Researcher: The target is an HTH marR-type domain-containing protein from Lactobacillaceae: MTQPSDLNNLMRSIQMKEQHLYYEQTADYQLSPSQGRALIYIDKHPGVNQKELAERFRLRGASVSTLIKKLVALDYVEKRPSRGSQDRSNRLYLTAAGTALVAQLQTIFTGVENRLVAHVTPEEVATLIRILSKIDQKLIE

The starting design is a 64-residue minibinder: MSPKDAKIEIEVYLAQIKHKLQEIKDLEASPDADSPENQEGIAELREEVESLRRQLRNFLRSLQ

The predicted pose of the binder on its target:
């Protein structure tokens, strides 16, 4: 075994355990973790259009359309008309029910993040962020 | 890899597949299921399910 291989295996294992926690913690809301993250994004960016949401989540147009249809059907998102006749995309806003759900989802996602680092010091976290940021920035450049 | 860690990874793959299959079912049951947009969305979800199934098969093979 080599140190790069050990690092890669650990990164994969941590990612899988985080995904497991996200699915487990969101099971009661009839949403996937990615659908929950889309709601949180809309909360932070009221009026975001469908194209921008697709770009942020790397979704094809049909995939983001079906995602938005689900969130509207669950009464978490509403569409409002865009300004100007050239912009065909509706603007997306949370409903009151959507805003309340985002507060609960934020607690869940923050809780998973806190568990990630529960057994390391703040200094270790800062070092890890620095190292991982360097790897991430250079990997595909 | 520990048996516990292997179980966790399998459960993540299965959860991802389950959610995408449910999205397909919901689209197929919708009043506009036959629209080109919905059929394209269903096709994309099926491609994603097949990719996840391949990843799961490859993972299971690696445990042998």
């Amino acid at each position: 075994m080599t140190q790069p291989s050990d690092l890669n295996n650990l990164m994969r294992s941590i990612q899988m355990k985080e995904q497991h926690l996200y699915y487990e913690q969101t099971a009661d809301y009839q949403l996937s973790p990615s659908q929950g993250r889309a709601l949180i994004y809309i909360d932070k960016h009221p009026g975001v259009n469908q194209k921008e949401l697709a770009e942020r989540f790397r979704l094809r147009g049909a995939s983001v359309s079906t995602l938005i249809k689900k969130l509207v059907a669950l009464d978490y998102v509403e569409k409002r008309p865009s300004r100007g006749s050239q912009d065909r995309s509706n603007r997306l806003y949370l409903t009151a029910a959507g805003t309340a759900l985002v507060a609960q989802l934020q607690t869940i996602f923050t809780g998973v993040e806190n568990r990630l680092v529960a057994h390391v010091t703040p200094e270790e976290v800062a070092t890890l962020i620095r190292i991982l940021s360097k790897i991430d920035q250079k990997l595909i450049e | 890899m520990s048996p516990k860690d292997a179980k966790i990874e399998i459960e993540v793959y299965l959860a991802q597949i389950k959610h995408k299959l449910q999205e397909i079912k919901d689209l197929e049951a919708s009043p506009d299921a036959d629209s080109p947009e919905n059929q394209e969305g269903i096709a994309e979800l099926r491609e994603e399910v097949e990719s996840l199934r391949r990843q799961l098969r490859n993972f299971l093979r690696s445990l042998q």

Where do they meet?

Modeller: Binder helix 1 runs from target R12, M16 and K17 past Y23 to Q35 and T66. The following loop reaches target K69, and helix 2 faces target R60, A62, S63 and S65. All structures and effects on binding here are computed predictions, with no laboratory measurement behind them.

Researcher: Each trial modifies the incumbent, the best design so far. What does the replacement E37I do?

Modeller: It ranks better and becomes the incumbent. In helix 2, glutamate's hydrogen bond to target S65 gives way to isoleucine resting against target A62, plausibly a good nonpolar match. Binder L27 also gains contact with target K69, while binder N38 loses its hydrogen bond to that lysine.

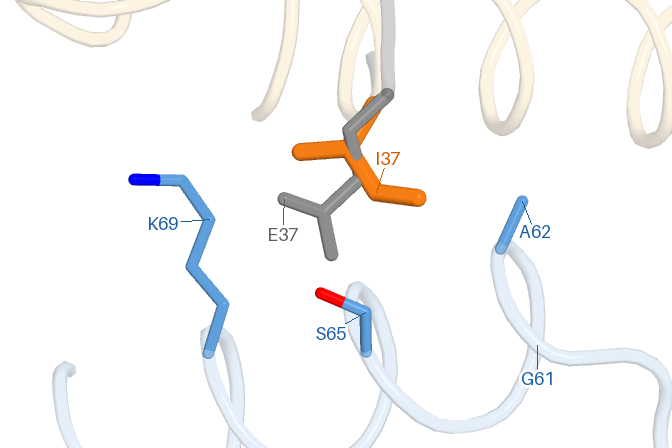
E37I, with the old side chain gray, the new one orange, and target A62, S65 and K69 blue. In every panel, a dashed line is a polar contact in that particular model; only those that persist from model to model count as bonds in the text.

Researcher: And H19N with N38T?

Modeller: The pair ranks worse. Threonine gains a hydrogen bond to target K69, but histidine's packing against target Y23, L31 and S32 dwindles to glancing contact with asparagine. That loss may outweigh the gain.

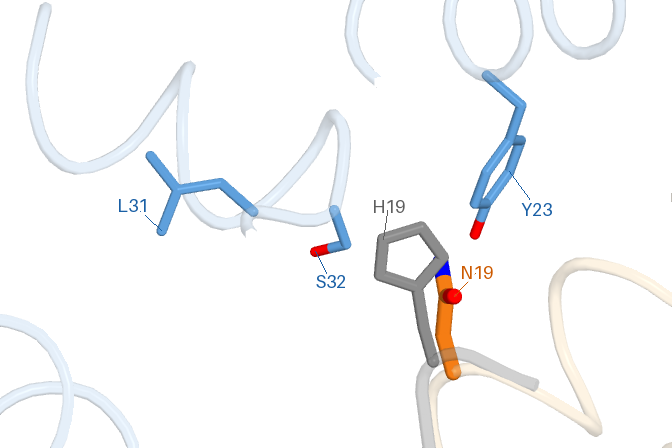
H19N beside target Y23, L31 and S32.

Researcher: What about I8K with D32R?

Modeller: They are predicted to destabilize the complex greatly. I8 lies against target K17 and H20, and loop residue D32 pairs with target K69. Both new positive charges could be repelled by those lysines, but the variant cannot be placed reliably, so its contacts are unknown.

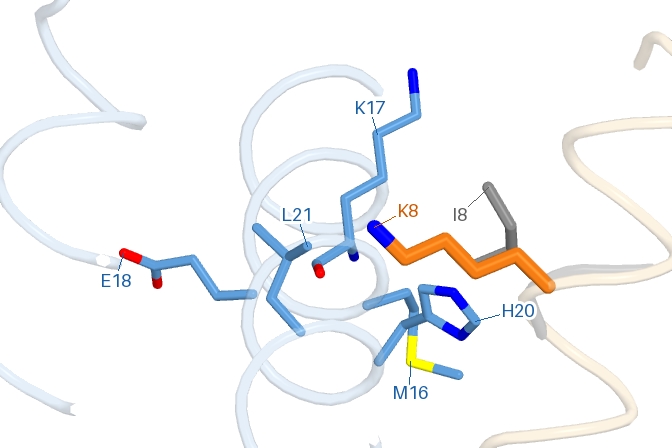
I8K laid onto the incumbent's pose, near target K17 and H20.

Researcher: How do E44L and N58I fare?

Modeller: They rank worse. Leucine still touches target R60 but gives up glutamate's salt bridge to it and hydrogen bond to target S63. Binder position 58, also in helix 2, has no lasting target contact either way. Either replacement could be responsible.

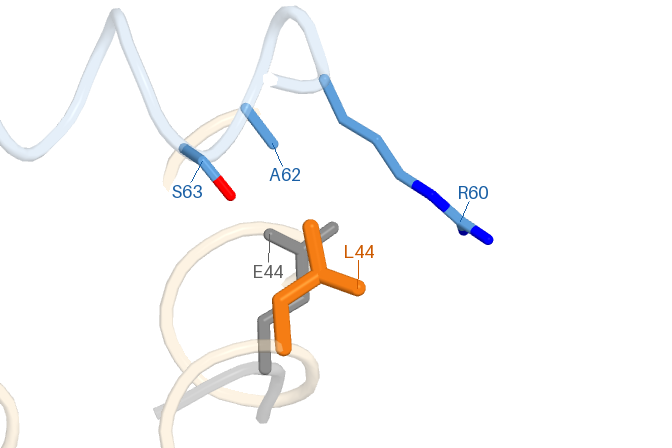
E44L near target R60, A62 and S63.

Researcher: What happens with N38Y?

Modeller: It ranks far worse. Asparagine only grazes the target, whereas tyrosine hydrogen-bonds to target S65 and K69. However, binder L27, E40 and E44 lose contacts with target K69, A62 and S63, respectively, suggesting that the large ring displaces its neighbours.

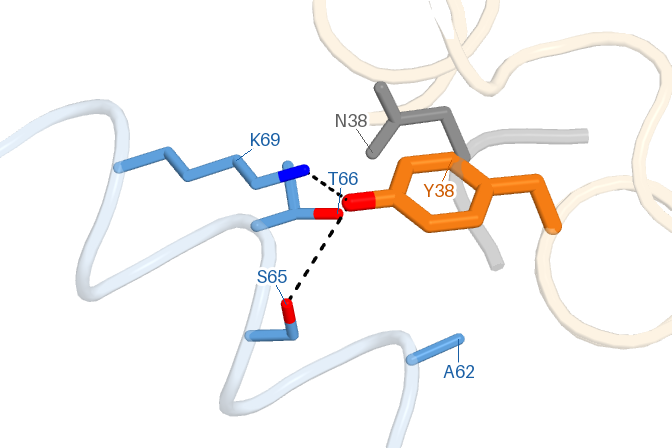
N38Y among target S65, T66 and K69.

Researcher: And Y13Q with L27F?

Modeller: These helix 1 replacements are predicted to diminish binding sharply. In the incumbent, Y13 brushes target R12 and M16, while L27 sits against target T66 and K69. The variant has no dependable modelled arrangement, leaving the cause open.

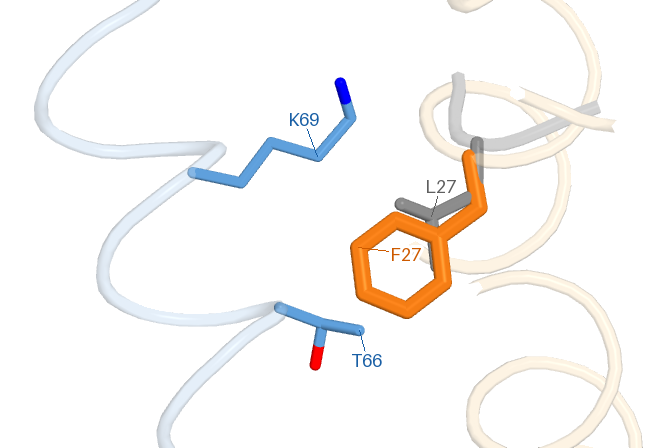
L27F laid onto the incumbent's pose, beside target T66 and K69.

Researcher: What does reversing a charge with E44K do?

Modeller: It is predicted to destabilize the complex. The salt bridge to target R60 and hydrogen bond to target S63 disappear, and lysine brings a positive charge close to the arginine, which probably repels it.

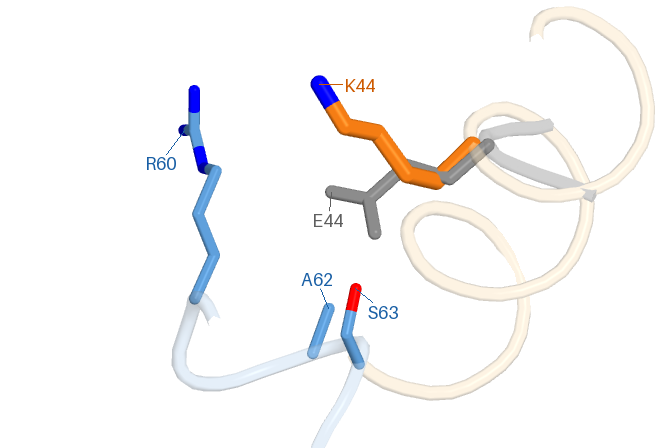
E44K beside target R60 and S63.

Researcher: And shortening a side chain with E23D?

Modeller: That is predicted to boost binding, and it joins the incumbent. Aspartate keeps the hydrogen bond from helix 1 to target Q35 and adds packing and a salt bridge with target K70. Being one carbon shorter seems to position the carboxylate for both partners.

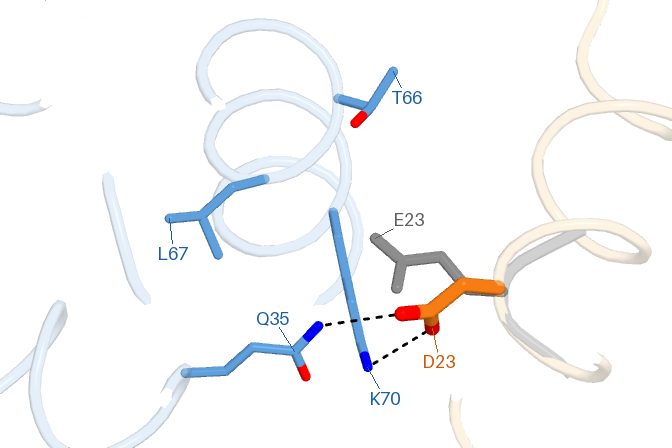
E23D with target Q35 and K70.

Researcher: How does I8Y compare?

Modeller: It ranks far worse. Tyrosine meets target K17 and H20 as isoleucine does, and binder E11 even gains a hydrogen bond to that histidine. The contacts do not explain the drop.

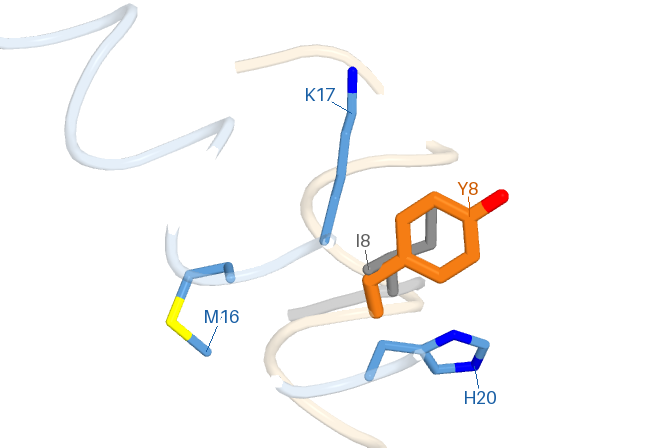
I8Y near target M16, K17 and H20.

Researcher: What about D5E with Q16K?

Modeller: The ranking is essentially unchanged, so the incumbent stays. Either acid at binder position 5 pairs with target K17. Lysine preserves glutamine's contact with target Y23 and adds a hydrogen bond to target Q19, without evident net benefit.

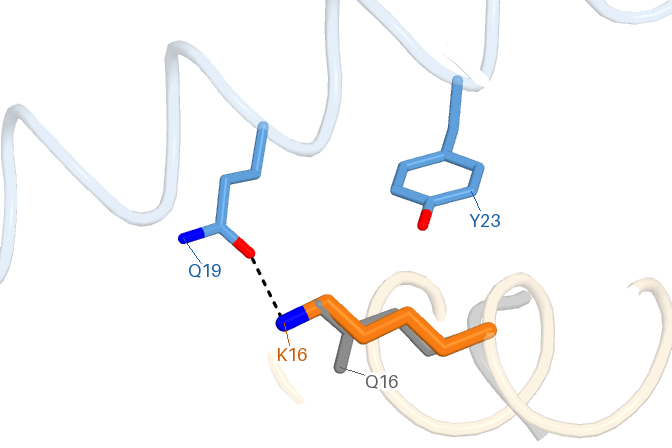
Q16K beside target Q19 and Y23.

Researcher: And E9Y together with E44I?

Modeller: They are predicted to stabilize the complex, and both enter the incumbent. Position 9 trades its salt bridge with target R12 for packing against target S13 and a hydrogen bond to that serine's backbone. It still touches target M16, now joined by binder Y13. Isoleucine stays against target R60 but loses the salt bridge and the hydrogen bonds to target S63. Better cover for the nonpolar methionine may help, though neither replacement is tested alone.

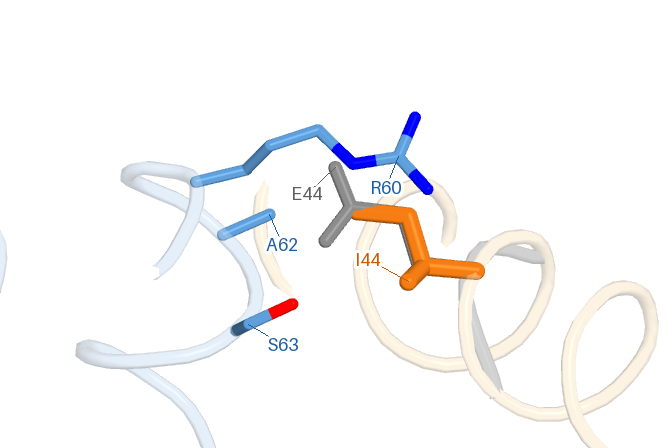
E44I near target R60, A62 and S63.

Researcher: What comes of G41Y with E47Q?

Modeller: This helix 2 pair ranks far worse. Tyrosine presses against target A62, S63 and T66, where glycine makes little contact. Meanwhile, glutamine forfeits the salt bridge to target R60, and binder L27 loses target K69. Crowding and the missing charge may both contribute.

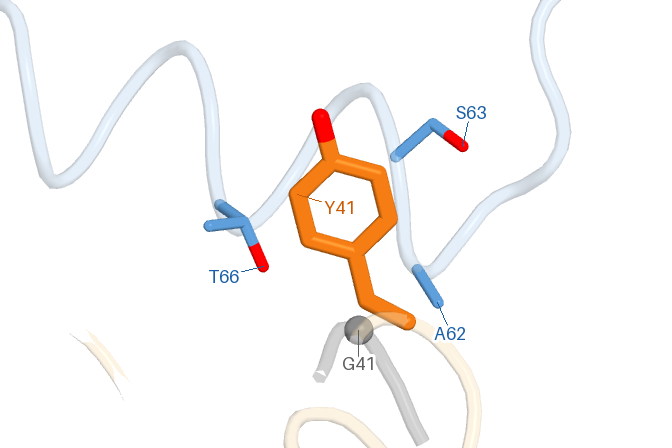
G41Y among target A62, S63 and T66.

Researcher: And E47F by itself?

Modeller: It is predicted to diminish binding. Phenylalanine finds no steady partner to make up for glutamate's salt bridge with target R60, which suggests that this charge pair is useful.

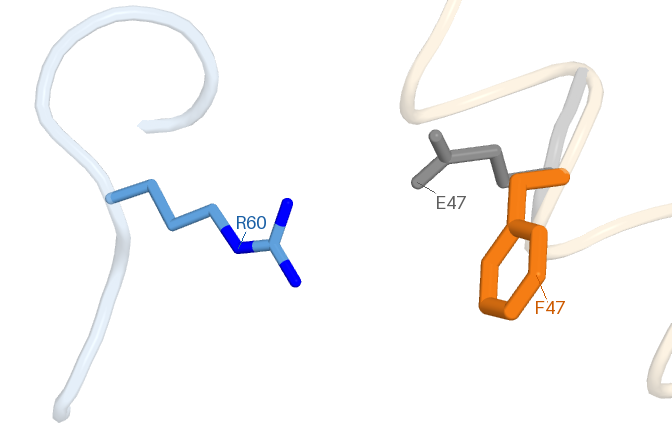
E47F with target R60.

Researcher: How about A15M with H19Y?

Modeller: Together they rank worse. Both positions still touch target Y23, and position 19 retains target L31 and S32. With the partners unchanged, the contacts offer no clear cause, though the added bulk may fit poorly.

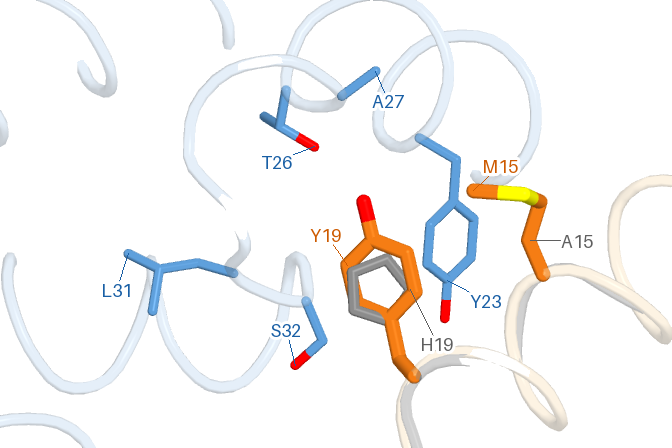
H19Y and A15M around target Y23, L31 and S32.

Researcher: What does H19F do alone?

Modeller: It ranks about level and is not kept. Phenylalanine covers histidine's patch and also reaches target Q30. A flat ring appears sufficient here, even without histidine's polar nitrogens.

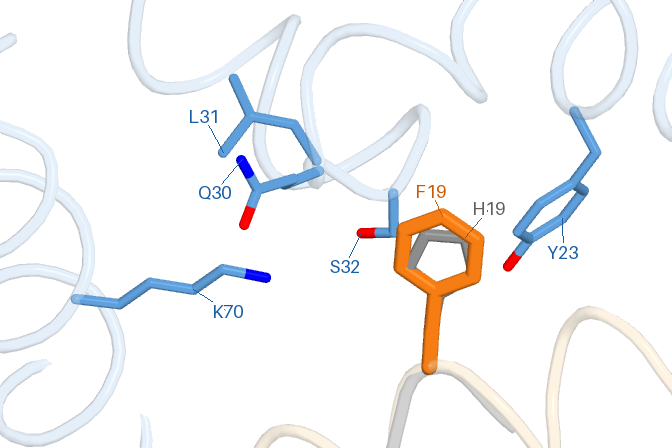
H19F beside target Y23, Q30, L31 and S32.

Researcher: And D5M with A15L?

Modeller: The pair is predicted to destabilize the complex. Methionine touches target K17 but cannot reproduce aspartate's salt bridge, while leucine, like alanine, meets target Y23. Binder I8 and Y9 lose packing against target K17 and S13, respectively, so helix 1 may sit less snugly.

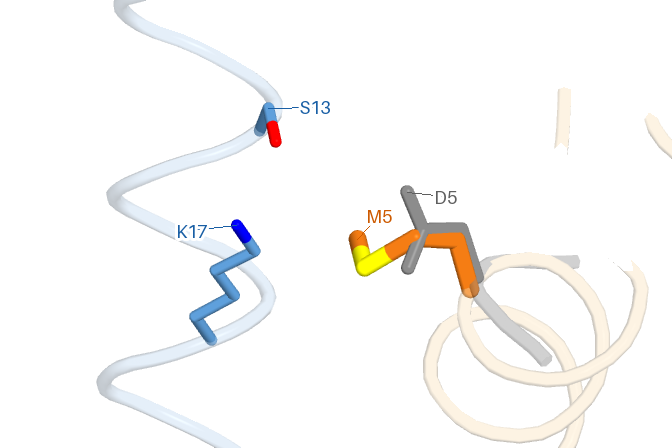
D5M near target S13 and K17.

Researcher: What about Y13F with L27V?

Modeller: Predicted binding hardly changes, and the incumbent stands. Phenylalanine keeps contact with target M16 but loses the hydrogen bond to target R12. The shorter valine leaves target K69 and only skims T66. Those losses seem tolerable in this combination.

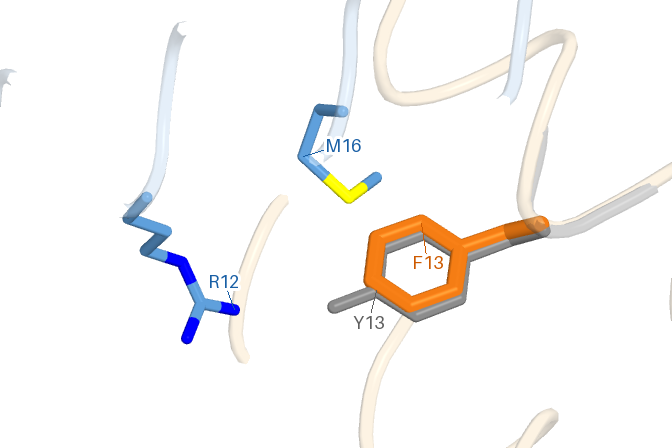
Y13F beside target R12 and M16.

Researcher: And Y13H?

Modeller: It ranks worse. Histidine also keeps target M16 and loses the bond to target R12. Although binder I8 gains contact with that methionine, binder Y9 loses both its packing and its hydrogen bond with target S13. The smaller, polar ring may support its neighbour less well.

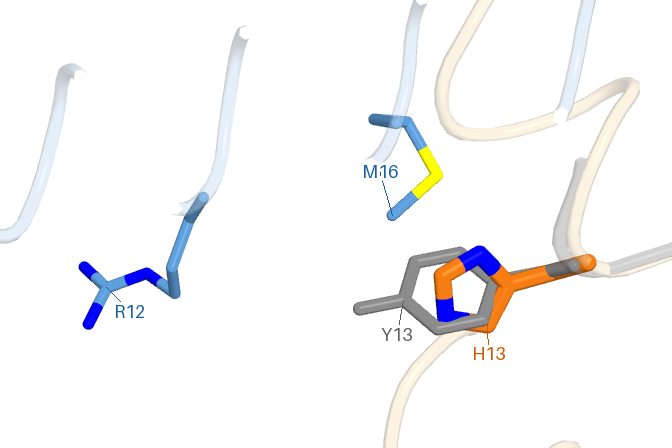
Y13H with target R12 and M16.

Researcher: How do L27Y and I44Y fare?

Modeller: They are predicted to diminish binding. Position 27 keeps target T66, adds a hydrogen bond to its backbone, and exchanges target K69 for K70. Position 44 remains against target R60. These contacts give no obvious reason for the decline.

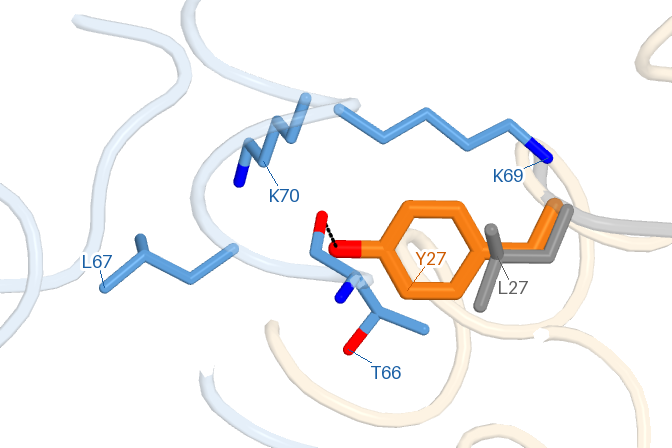
L27Y among target T66, K69 and K70.

Researcher: Which design is best overall?

Modeller: The incumbent carrying E9Y, E23D, E37I and E44I ranks far better than the start and has a confidently predicted interface. Its sequence is: MSPKDAKIYIEVYLAQIKHKLQDIKDLEASPDADSPINQEGIAILREEVESLRRQLRNFLRSLQ

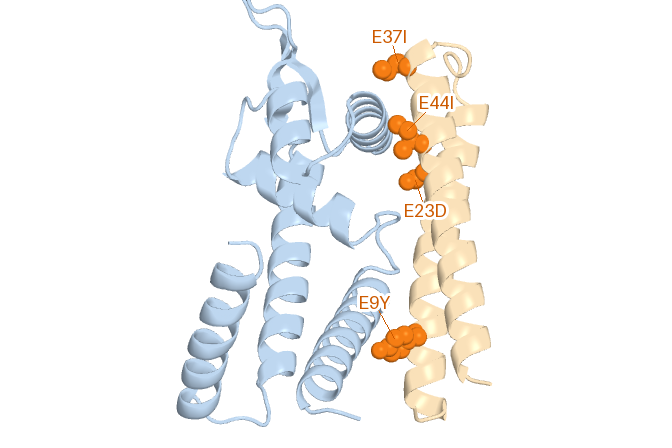
The final complex, with the target pale blue, the binder pale orange, and E9Y, E23D, E37I and E44I as orange spheres.

Researcher: What does this target want from a binder?

Modeller: The predictions favor a largely nonpolar face on helix 1. Binder I8, Y9, V12 and Y13 cover the area around target M16 and H20, while binder A15, Q16 and H19 gather around target Y23. Phenylalanine appears acceptable at binder positions 13 and 19. On helix 2, they favor I37 against target A62 and accept I44 against target R60, at least alongside binder Y9.

They also favor acids facing the target's positive charges: binder D5, D23, D32 and E47 pair with target K17, K70, K69 and R60, respectively. Single replacements support this most directly at positions 23 and 47.

In the binder, they disfavor tyrosine at 8 or 38, histidine at 13, lysine at 44 and removing the acid at 47. Extra bulk at 15, 27 or 41 is also suspect, though that evidence comes only from paired replacements. A new hydrogen bond does not ensure better predicted binding, especially when neighbouring contacts are lost.